Scientist: The target is a restriction endonuclease from Actinomycetes, possibly just one domain of it.

Target sequence: MRPNTHTVLYDPHGYFGAELPLDRVPYERLITAVLSWTDPATLPPHDYEQIALQLTGHARAVATDVRHHTDLLDDKSGPRALAEIILAEAQRRLDASHKGTLACVQNRARLVRALYERLDRLQPAPGDRTA

Starting nanobody, numbered sequentially along the chain: QVQLVESGGGLVQAGGSLRLSCAASGFTSNVYLTHWYRQAPGKEREWVAAIANNGDKTHYADSVKGRFTISRDNAKNTVYLQMNSLKPEDTAVYYCNVVLILDDFELAEYWGQGTQVTVSS

Folding the sequences together gives this model.
């Protein structure tokens, strides 16, 4: 998935989330780029707002997958405890308003990365999965 | 920086009790999870118990449930592991582990140095 500040964010026909698996590779590229930026003036605030919105939507999709796998875990286990507190905090932050700033975009990117790390810990090794 | 210091380990006879402490300092977040892990010689590190700082929700491995109790003292920034009815198989180095969720949603993981618990028959 590629960011599109005007059209893609409001296209329910499948730019975002159309793949059977999460569209992870494009978002990981976006996360890597965003986290490398150091100058707040790299983009205007409107562009940061659009990126934050895309990352928010993607984070909610990843959190849904994390929650699904978390619900399959033994109710009284360490991995479940950690996943639950991460999901609760992620939900709290995603429900808050986002800003058109580099800092907000980077915080959303780190949130998505953390959710993917959790998802990987909750899944079998990926070596034999077909694309 | 978060620093974690475990204490309270030692030698105890089977059936006895010990209370481990994990004193924390340098927290930069109000959202974190504290774990106890243990590692016996020649074995992989094993999760024992956890407590979330946002309430009294606690979690225990099946091997210690009913014998061990994890608790928190907010005034001292300390997590305790009360270990009762100790068995020789509880012999291990016990580690405190904290995962903080920072303001920028980065996860920061910290480990203590460990404290030895030895249970003799």
């Amino acid at each position: 998935m590629r960011p599109n500040t005007h059209t893609v964010l409001y296209d329910p026909h499948g730019y975002f989330g159309a793949e059977l698996p999460l569209d992870r590779v494009p978002y990981e590229r976006l996360i890597t780029a965003v986290l490398s930026w150091t100058d707040p003036a790299t983009l205007p605030p409107h562009d940061y707002e659009q990126i934050a919105l895309q990352l928010t939507g993607h984070a909610r999709a990843v959190a849904t997958d994390v929650r699904h796998h978390t619900d399959l875990l033994d109710d009284k286990s360490g991995p479940r405890a950690l996943a639950e507190i991460i999901l609760a905090e992620a939900q709290r932050r995603l429900d808050a308003s986002h800003k058109g700033t580099l800092a907000c975009v980077q915080n959303r990117a780190r949130l998505v990365r953390a959710l993917y790390e959790r998802l990987d810990r909750l899944q079998p090794a990926p070596g034999d999965r077909t694309a | 920086q978060v620093q974690l210091v475990e204490s309270g380990g030692g030698l105890v006879q089977a059936g006895g009790s010990l209370r481990l402490s994990c004193a924390a300092s340098g927290f930069t977040s109000n959202v974190y999870l504290t774990h106890w892990y243990r590692q016996a010689p020649g074995k992989e590190r094993e999760w024992v118990a956890a407590i979330a700082n946002n309430g009294d929700k606690t979690h225990y491995a099946d091997s210690v449930k009913g014998r061990f109790t994890i608790s928190r003292d907010n005034a001292k920034n300390t997590v305790y592991l009360q270990m009762n009815s100790l068995k020789p198989e509880d012999t291990a180095v016990y580690y405190c582990n904290v995962v903080l969720i920072l303001d920028d949603f980065e996860l920061a993981e910290y480990w203590g140095q460990g404290t030895q618990v030895t249970v003799s028959s």

Colleague: All structures and binding outcomes here come from computation, not experiment.

Scientist: The first trial is D104N/F105L, in the binder's CDR3. Asp104 grazes the target's Asn107 and Arg110, while Phe105 rests against Ile86, Glu89, Ala90, Arg93, Leu111 and Ala114. Is the prediction gain, loss or neutral?

Colleague: Loss, with no reliable pose. Leucine may fill that broad patch poorly, or the missing charge near the target's Arg110 may matter. The starting design remains the baseline.

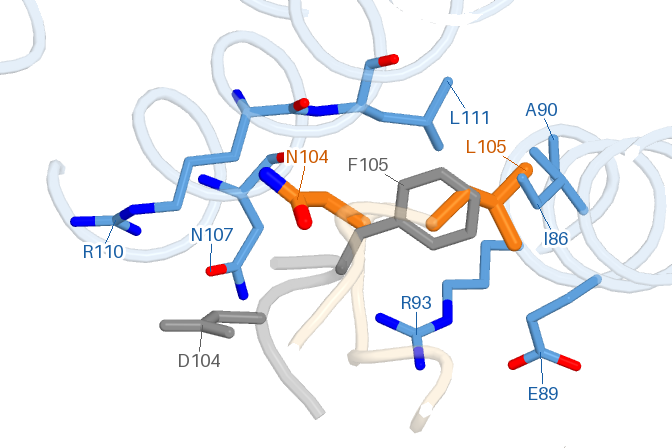
D104N/F105L laid onto the earlier pose, with old side chains gray, new ones orange, and target residues, including Ile86, Arg93 and Arg110, blue. Dashes in these pictures mark polar contacts in a single prediction; the text goes by what most predictions agree on, which may be fewer bonds.

Scientist: Next is D103S/L107W, also in CDR3. Asp103's backbone hydrogen-bonds to the target's Arg93, and Leu107 touches its Ile86. Does predicted affinity rise or fall?

Colleague: It falls sharply, and the placement becomes uncertain. Tryptophan may be too bulky there, though serine could also contribute.

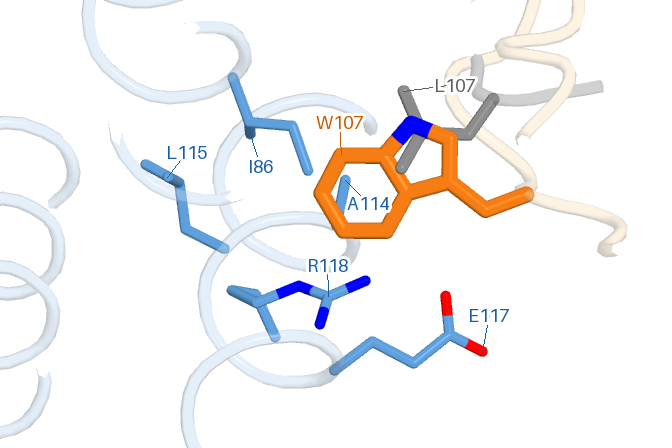
L107W with target residues Ile86, Ala114, Leu115, Glu117 and Arg118.

Scientist: With F105M alone, replacing the ring on that broad patch, does the binder attach better?

Colleague: Yes, it is predicted to, and this becomes the baseline. Met105 lies against the target's Arg93, Leu111 and Ala114. The binder's Ile101 picks up the target's Ile85, although its Glu106 now nears the like-charged Glu117. A flexible hydrophobic chain probably fits this helical surface more comfortably than a rigid ring.

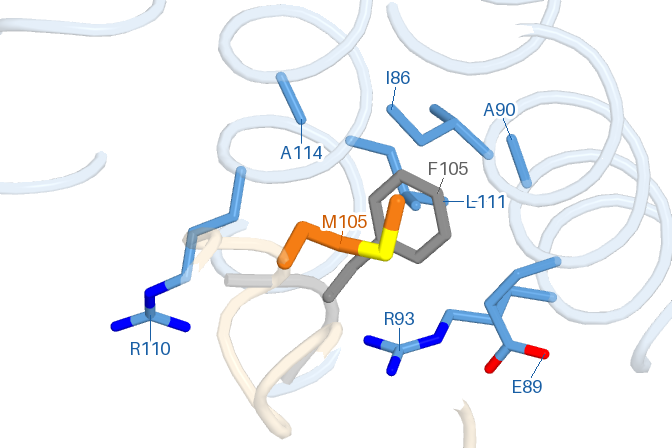
F105M with target residues including Arg93, Leu111 and Ala114.

Scientist: Leu102 in CDR3 bonds to the target's Arg93 through its backbone. Does L102I weaken the interaction?

Colleague: Yes, greatly, in the prediction, and no dependable pose emerges. Isoleucine branches right beside the backbone, so it may disturb the loop shape that presents this bond.

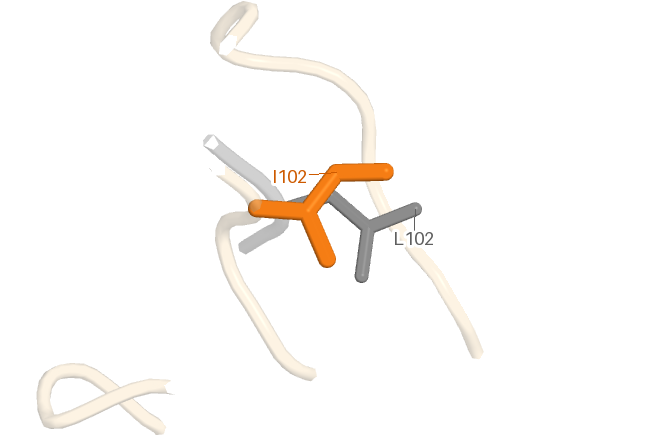
L102I, with no target residue near enough to draw.

Scientist: Now L33Y/D103S. Leu33 in CDR1 nestles against the target's Ala81, Leu82 and Ile85, and Asp103 has its backbone bond to Arg93. Gain, loss or neutral?

Colleague: A large predicted loss, without a settled pose. Tyrosine may crowd that hydrophobic spot, but Ser103 appears in an earlier loss too, so the cause is ambiguous.

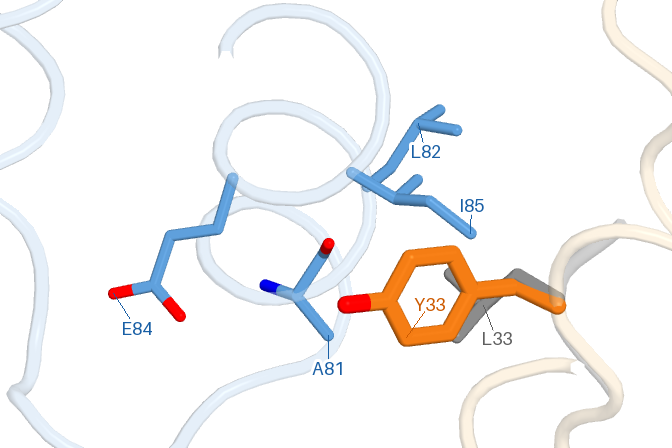
L33Y laid onto the earlier pose, with target residues Ala81, Leu82, Glu84 and Ile85.

Scientist: N54W/D103P changes Asp103 again, along with Asn54 in CDR2, which just brushes the target's Ile85. Does the variant gain or lose affinity?

Colleague: It is predicted to lose a great deal, and cannot be placed with confidence. Proline restricts the backbone where it meets the target's Arg93, a plausible cause, although the tryptophan's effect is not separated.

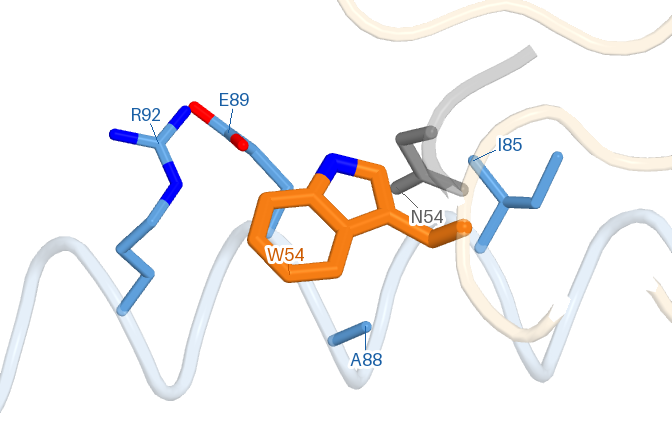
N54W with target residues Ile85, Ala88, Glu89 and Arg92.

Scientist: N54V/D103W replaces the same two residues, one skimming the target's Ile85 and one bonded to its Arg93. Does it attach better?

Colleague: Yes, in the model, and both mutations join the baseline. Trp103 keeps the backbone bond and adds packing against the target's Arg110. Val54 has no consistent contact, and the binder's Val31 slips off Ile85. An aromatic ring sits well against arginine, which may explain the gain, though this pair alone cannot establish that.

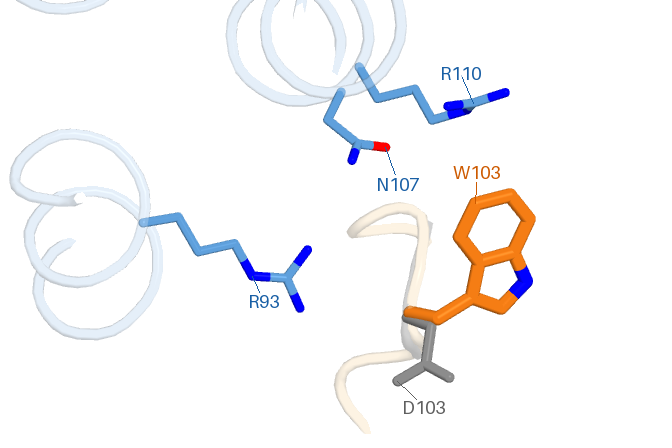
D103W with target residues Arg93, Asn107 and Arg110.

Scientist: In CDR3, Ile101 contacts the target's Ile85, Ile86 and Glu89, while Met105 here reaches Glu89, Ala90, Arg93, Leu111 and Ala114. Does I101L/M105L weaken the interaction?

Colleague: Yes, the modelled interaction is far weaker, with no trustworthy pose. Both positions stay hydrophobic, so shape probably matters. Leu105 has now appeared in two losses, though never alone.

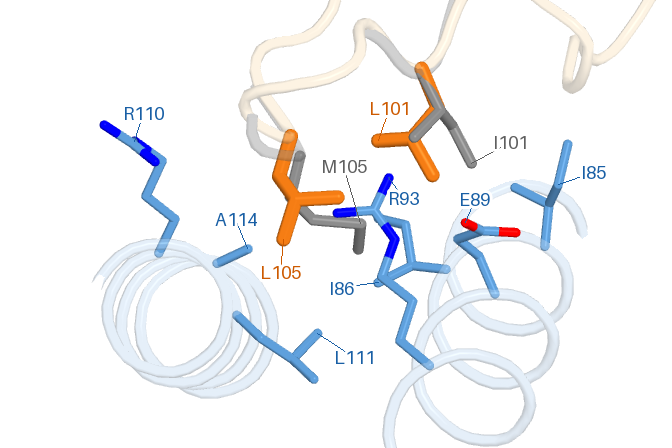
I101L/M105L with target residues including Ile85, Ile86, Arg93 and Leu111.

Scientist: How would you label L33F/D104Y? Leu33 sits on the target's Ala81, Leu82 and Ile85, and Asp104 lightly touches its Arg110 and Arg113.

Colleague: A large predicted loss, with the pose unresolved. A ring at 33 may again be too big, and Tyr104 removes a negative charge near two arginines. Either could be responsible.

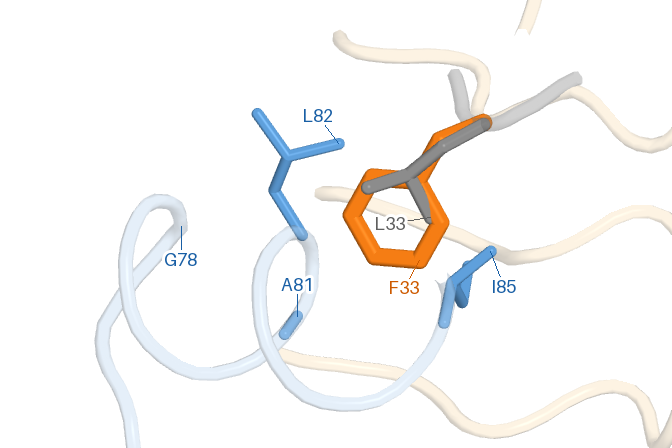
L33F with target residues Gly78, Ala81, Leu82 and Ile85.

Scientist: Then H35F/L107F. His35 in CDR1 lies against the target's Gly78, and Leu107 against its Leu82 and Ile86. Is affinity gained or lost?

Colleague: Predicted affinity drops steeply, and no clear pose remains. As with tryptophan earlier, a ring may not fit at 107, but Phe35 could share the blame.

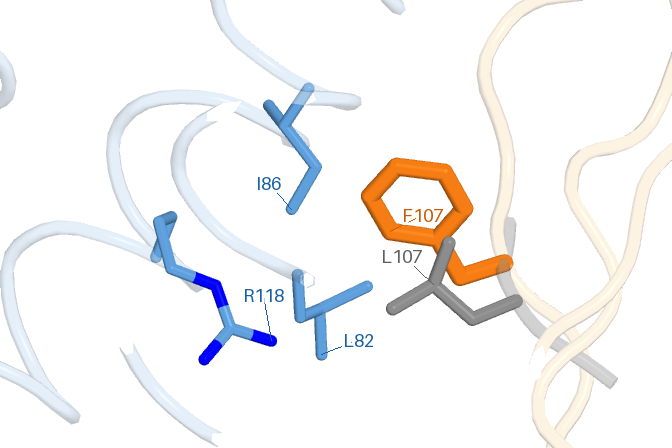
L107F with target residues Leu82, Ile86 and Arg118.

Scientist: L33S/I101L changes two residues that meet at the target's Ile85. Leu33 also covers Ala81 and Leu82, and Ile101 covers Ile86 and Glu89. Does the binder attach better?

Colleague: No, it is predicted to attach much less well. Ser33 retains only Ile85, while Leu101 retains Ile86 and Glu89. The binder's Trp47 gains Ala81, but its His35 leaves Gly78, Leu102 loses the bond to Arg93, and Glu106 loses its salt bridge with Arg113. Thinner packing in the center seems to loosen the whole interface.

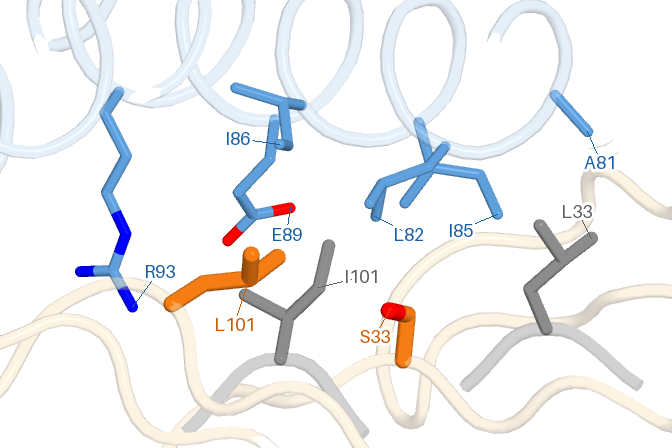
L33S/I101L with target residues including Ala81, Leu82, Ile85 and Ile86.

Scientist: Neither Ser29 in CDR1 nor Glu109 in CDR3 makes a lasting contact with the target. Does S29D/E109T weaken the interaction?

Colleague: No, the predicted interaction tightens, and this is the new baseline. Neither new residue makes a lasting contact either, although the binder's Val31 regains the target's Ile85. The effect may be indirect, as the contacts do not really explain it.

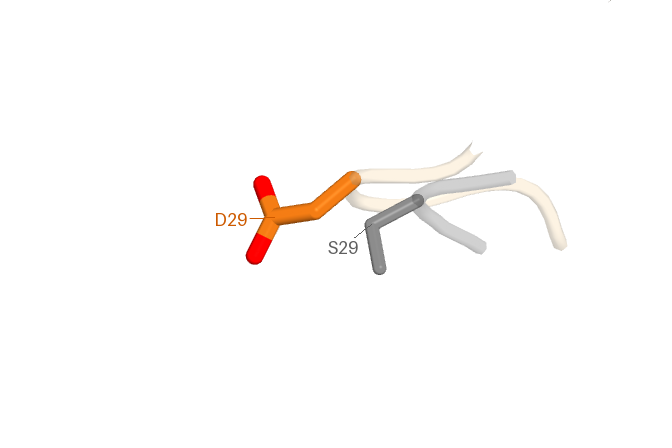
S29D, with no target residue within drawing range.

Scientist: W103D restores aspartate where Trp103 leans on the target's Arg110 and bonds to its Arg93. Gain, loss or neutral?

Colleague: A predicted loss. The backbone bond survives, but the Arg110 packing goes. The binder's Lys57 also moves away from the like-charged Arg80, without rescuing the result. This single mutation isolates tryptophan's value, suggesting that covering the arginine helps more than offering it an opposite charge.

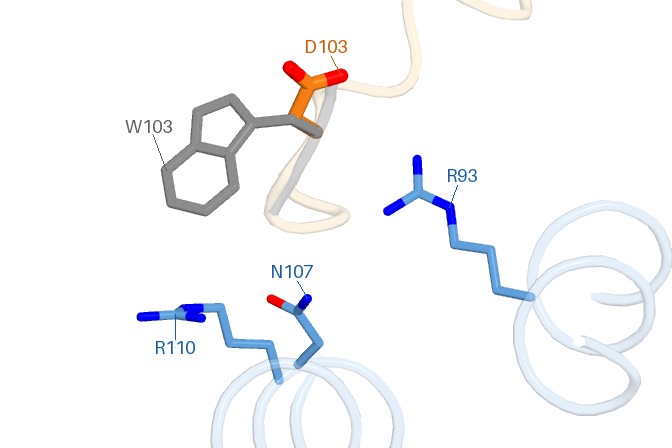
W103D with target residues Arg93, Asn107 and Arg110.

Scientist: H35Y/W103E replaces the histidine on the target's Gly78 and the tryptophan on its Arg110. Does affinity rise or fall?

Colleague: Computed affinity falls. Tyr35 still touches Gly78 and adds a hydrogen bond to its backbone, so a ring can fit there. Glu103 keeps the bond to Arg93 but not the Arg110 packing, which probably outweighs anything tyrosine adds.

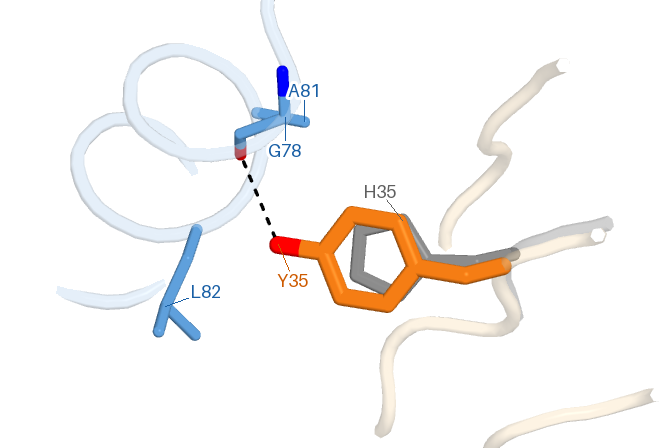
H35Y with target residues Gly78, Ala81 and Leu82.

Scientist: His59 in CDR2 rests on the target's Ala81, and Asp104 is at the fringe of its Arg93, Arg110 and Arg113. Does H59R/D104Y attach better?

Colleague: No, the prediction is far poorer and gives no firm pose. Arg59 could be repelled by the target's Arg80, and losing Asp104 may cost attraction to the arginines around it. The two effects cannot be separated.

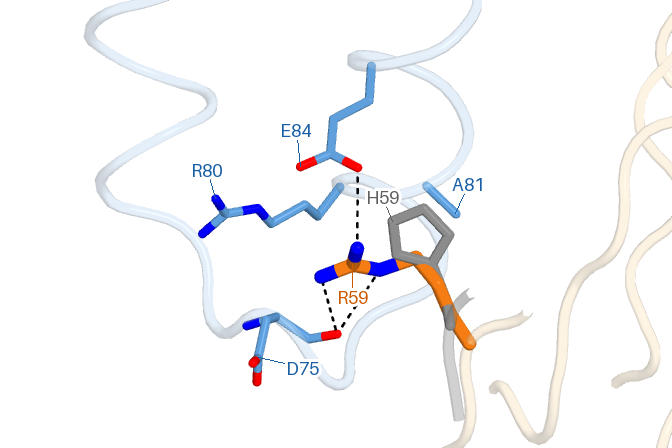
H59R with target residues Asp75, Arg80, Ala81 and Glu84.

Scientist: Ile101 lies across the target's Ile85, Ile86 and Glu89, and Leu102 supplies a backbone bond to Arg93. Does I101D/L102N weaken the interaction?

Colleague: Yes, severely by prediction, leaving the pose in doubt. Aspartate would put a charge against two isoleucines and beside a glutamate, which is likely costly. Asn102 may also alter the loop.

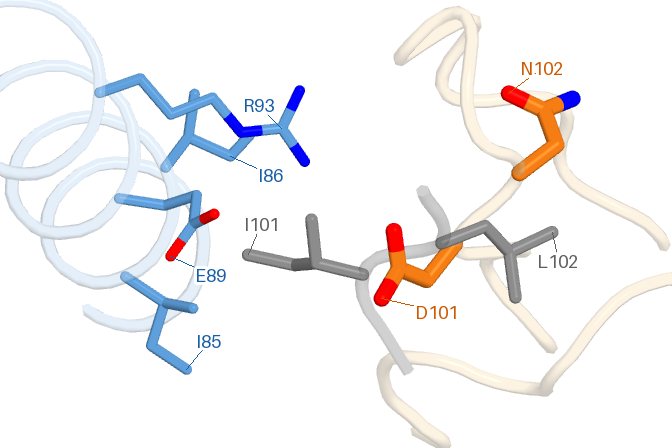
I101D/L102N with target residues Ile85, Ile86, Glu89 and Arg93.

Scientist: And H35A/W103E, again changing the residues on the target's Gly78 and Arg110: gain, loss or neutral?

Colleague: Loss, as modelled. Ala35 has no stable contact, Glu103 keeps only the backbone bond to Arg93, and the binder's Met105 loses the target's Ala90. Reduced packing at both sites is the likely reason.

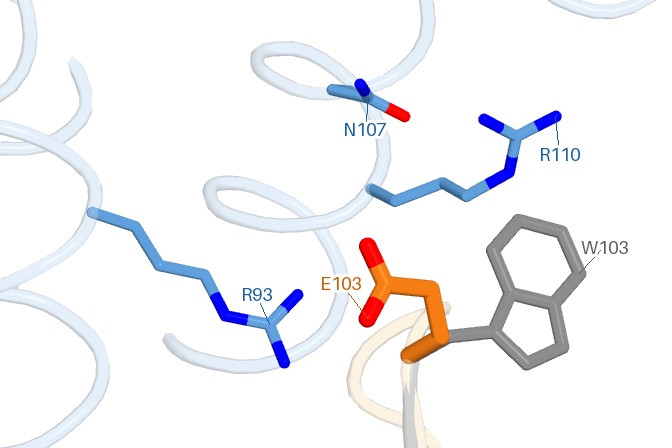
W103E with target residues Arg93, Asn107 and Arg110.

Scientist: Which design comes out best overall?

Colleague: The one carrying S29D/N54V/D103W/F105M/E109T. Its predicted binding is far better than the start's, and its modelled interface is confident.

Final sequence: QVQLVESGGGLVQAGGSLRLSCAASGFTDNVYLTHWYRQAPGKEREWVAAIANVGDKTHYADSVKGRFTISRDNAKNTVYLQMNSLKPEDTAVYYCNVVLILWDMELATYWGQGTQVTVSS

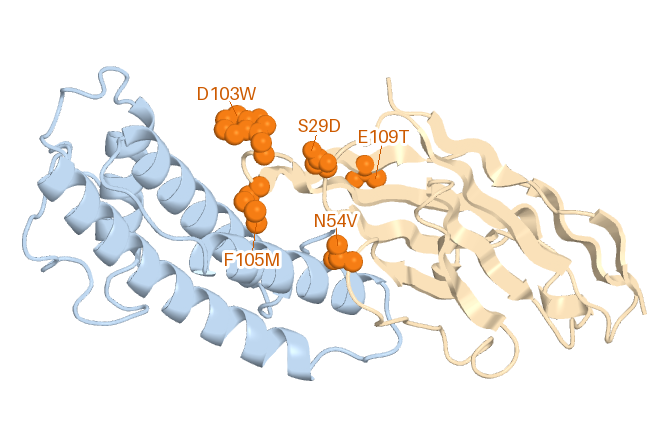
The final complex, with the target pale blue, the binder pale orange, and side chains that differ from the start as orange spheres.

Scientist: What does this target want from a binder?

Colleague: The predictions favor medium-sized aliphatic side chains on the target's helical strip of Ala81, Leu82, Ile85 and Ile86, supplied by the binder's Val31, Leu33, Val99, Ile101 and Leu107. They prefer flexible methionine at binder position 105, against the target's Leu111 and Ala114, and tryptophan at 103, against its Arg110. The backbone at 102 and 103 should stay placed to hydrogen-bond with the target's Arg93. Around the edge, the best design has salt bridges from the binder's Lys57, Asp62 and Glu106 to the target's Glu84, Lys76 and Arg113, respectively.

The clearest things to avoid in the binder are isoleucine at 102 and trading Trp103 for an acidic residue. The predictions also disfavor rings at 33 or 107, serine at 33, leucine or aspartate at 101, serine or proline at 103, leucine at 105 and replacing Asp104, though that evidence comes only from paired mutations.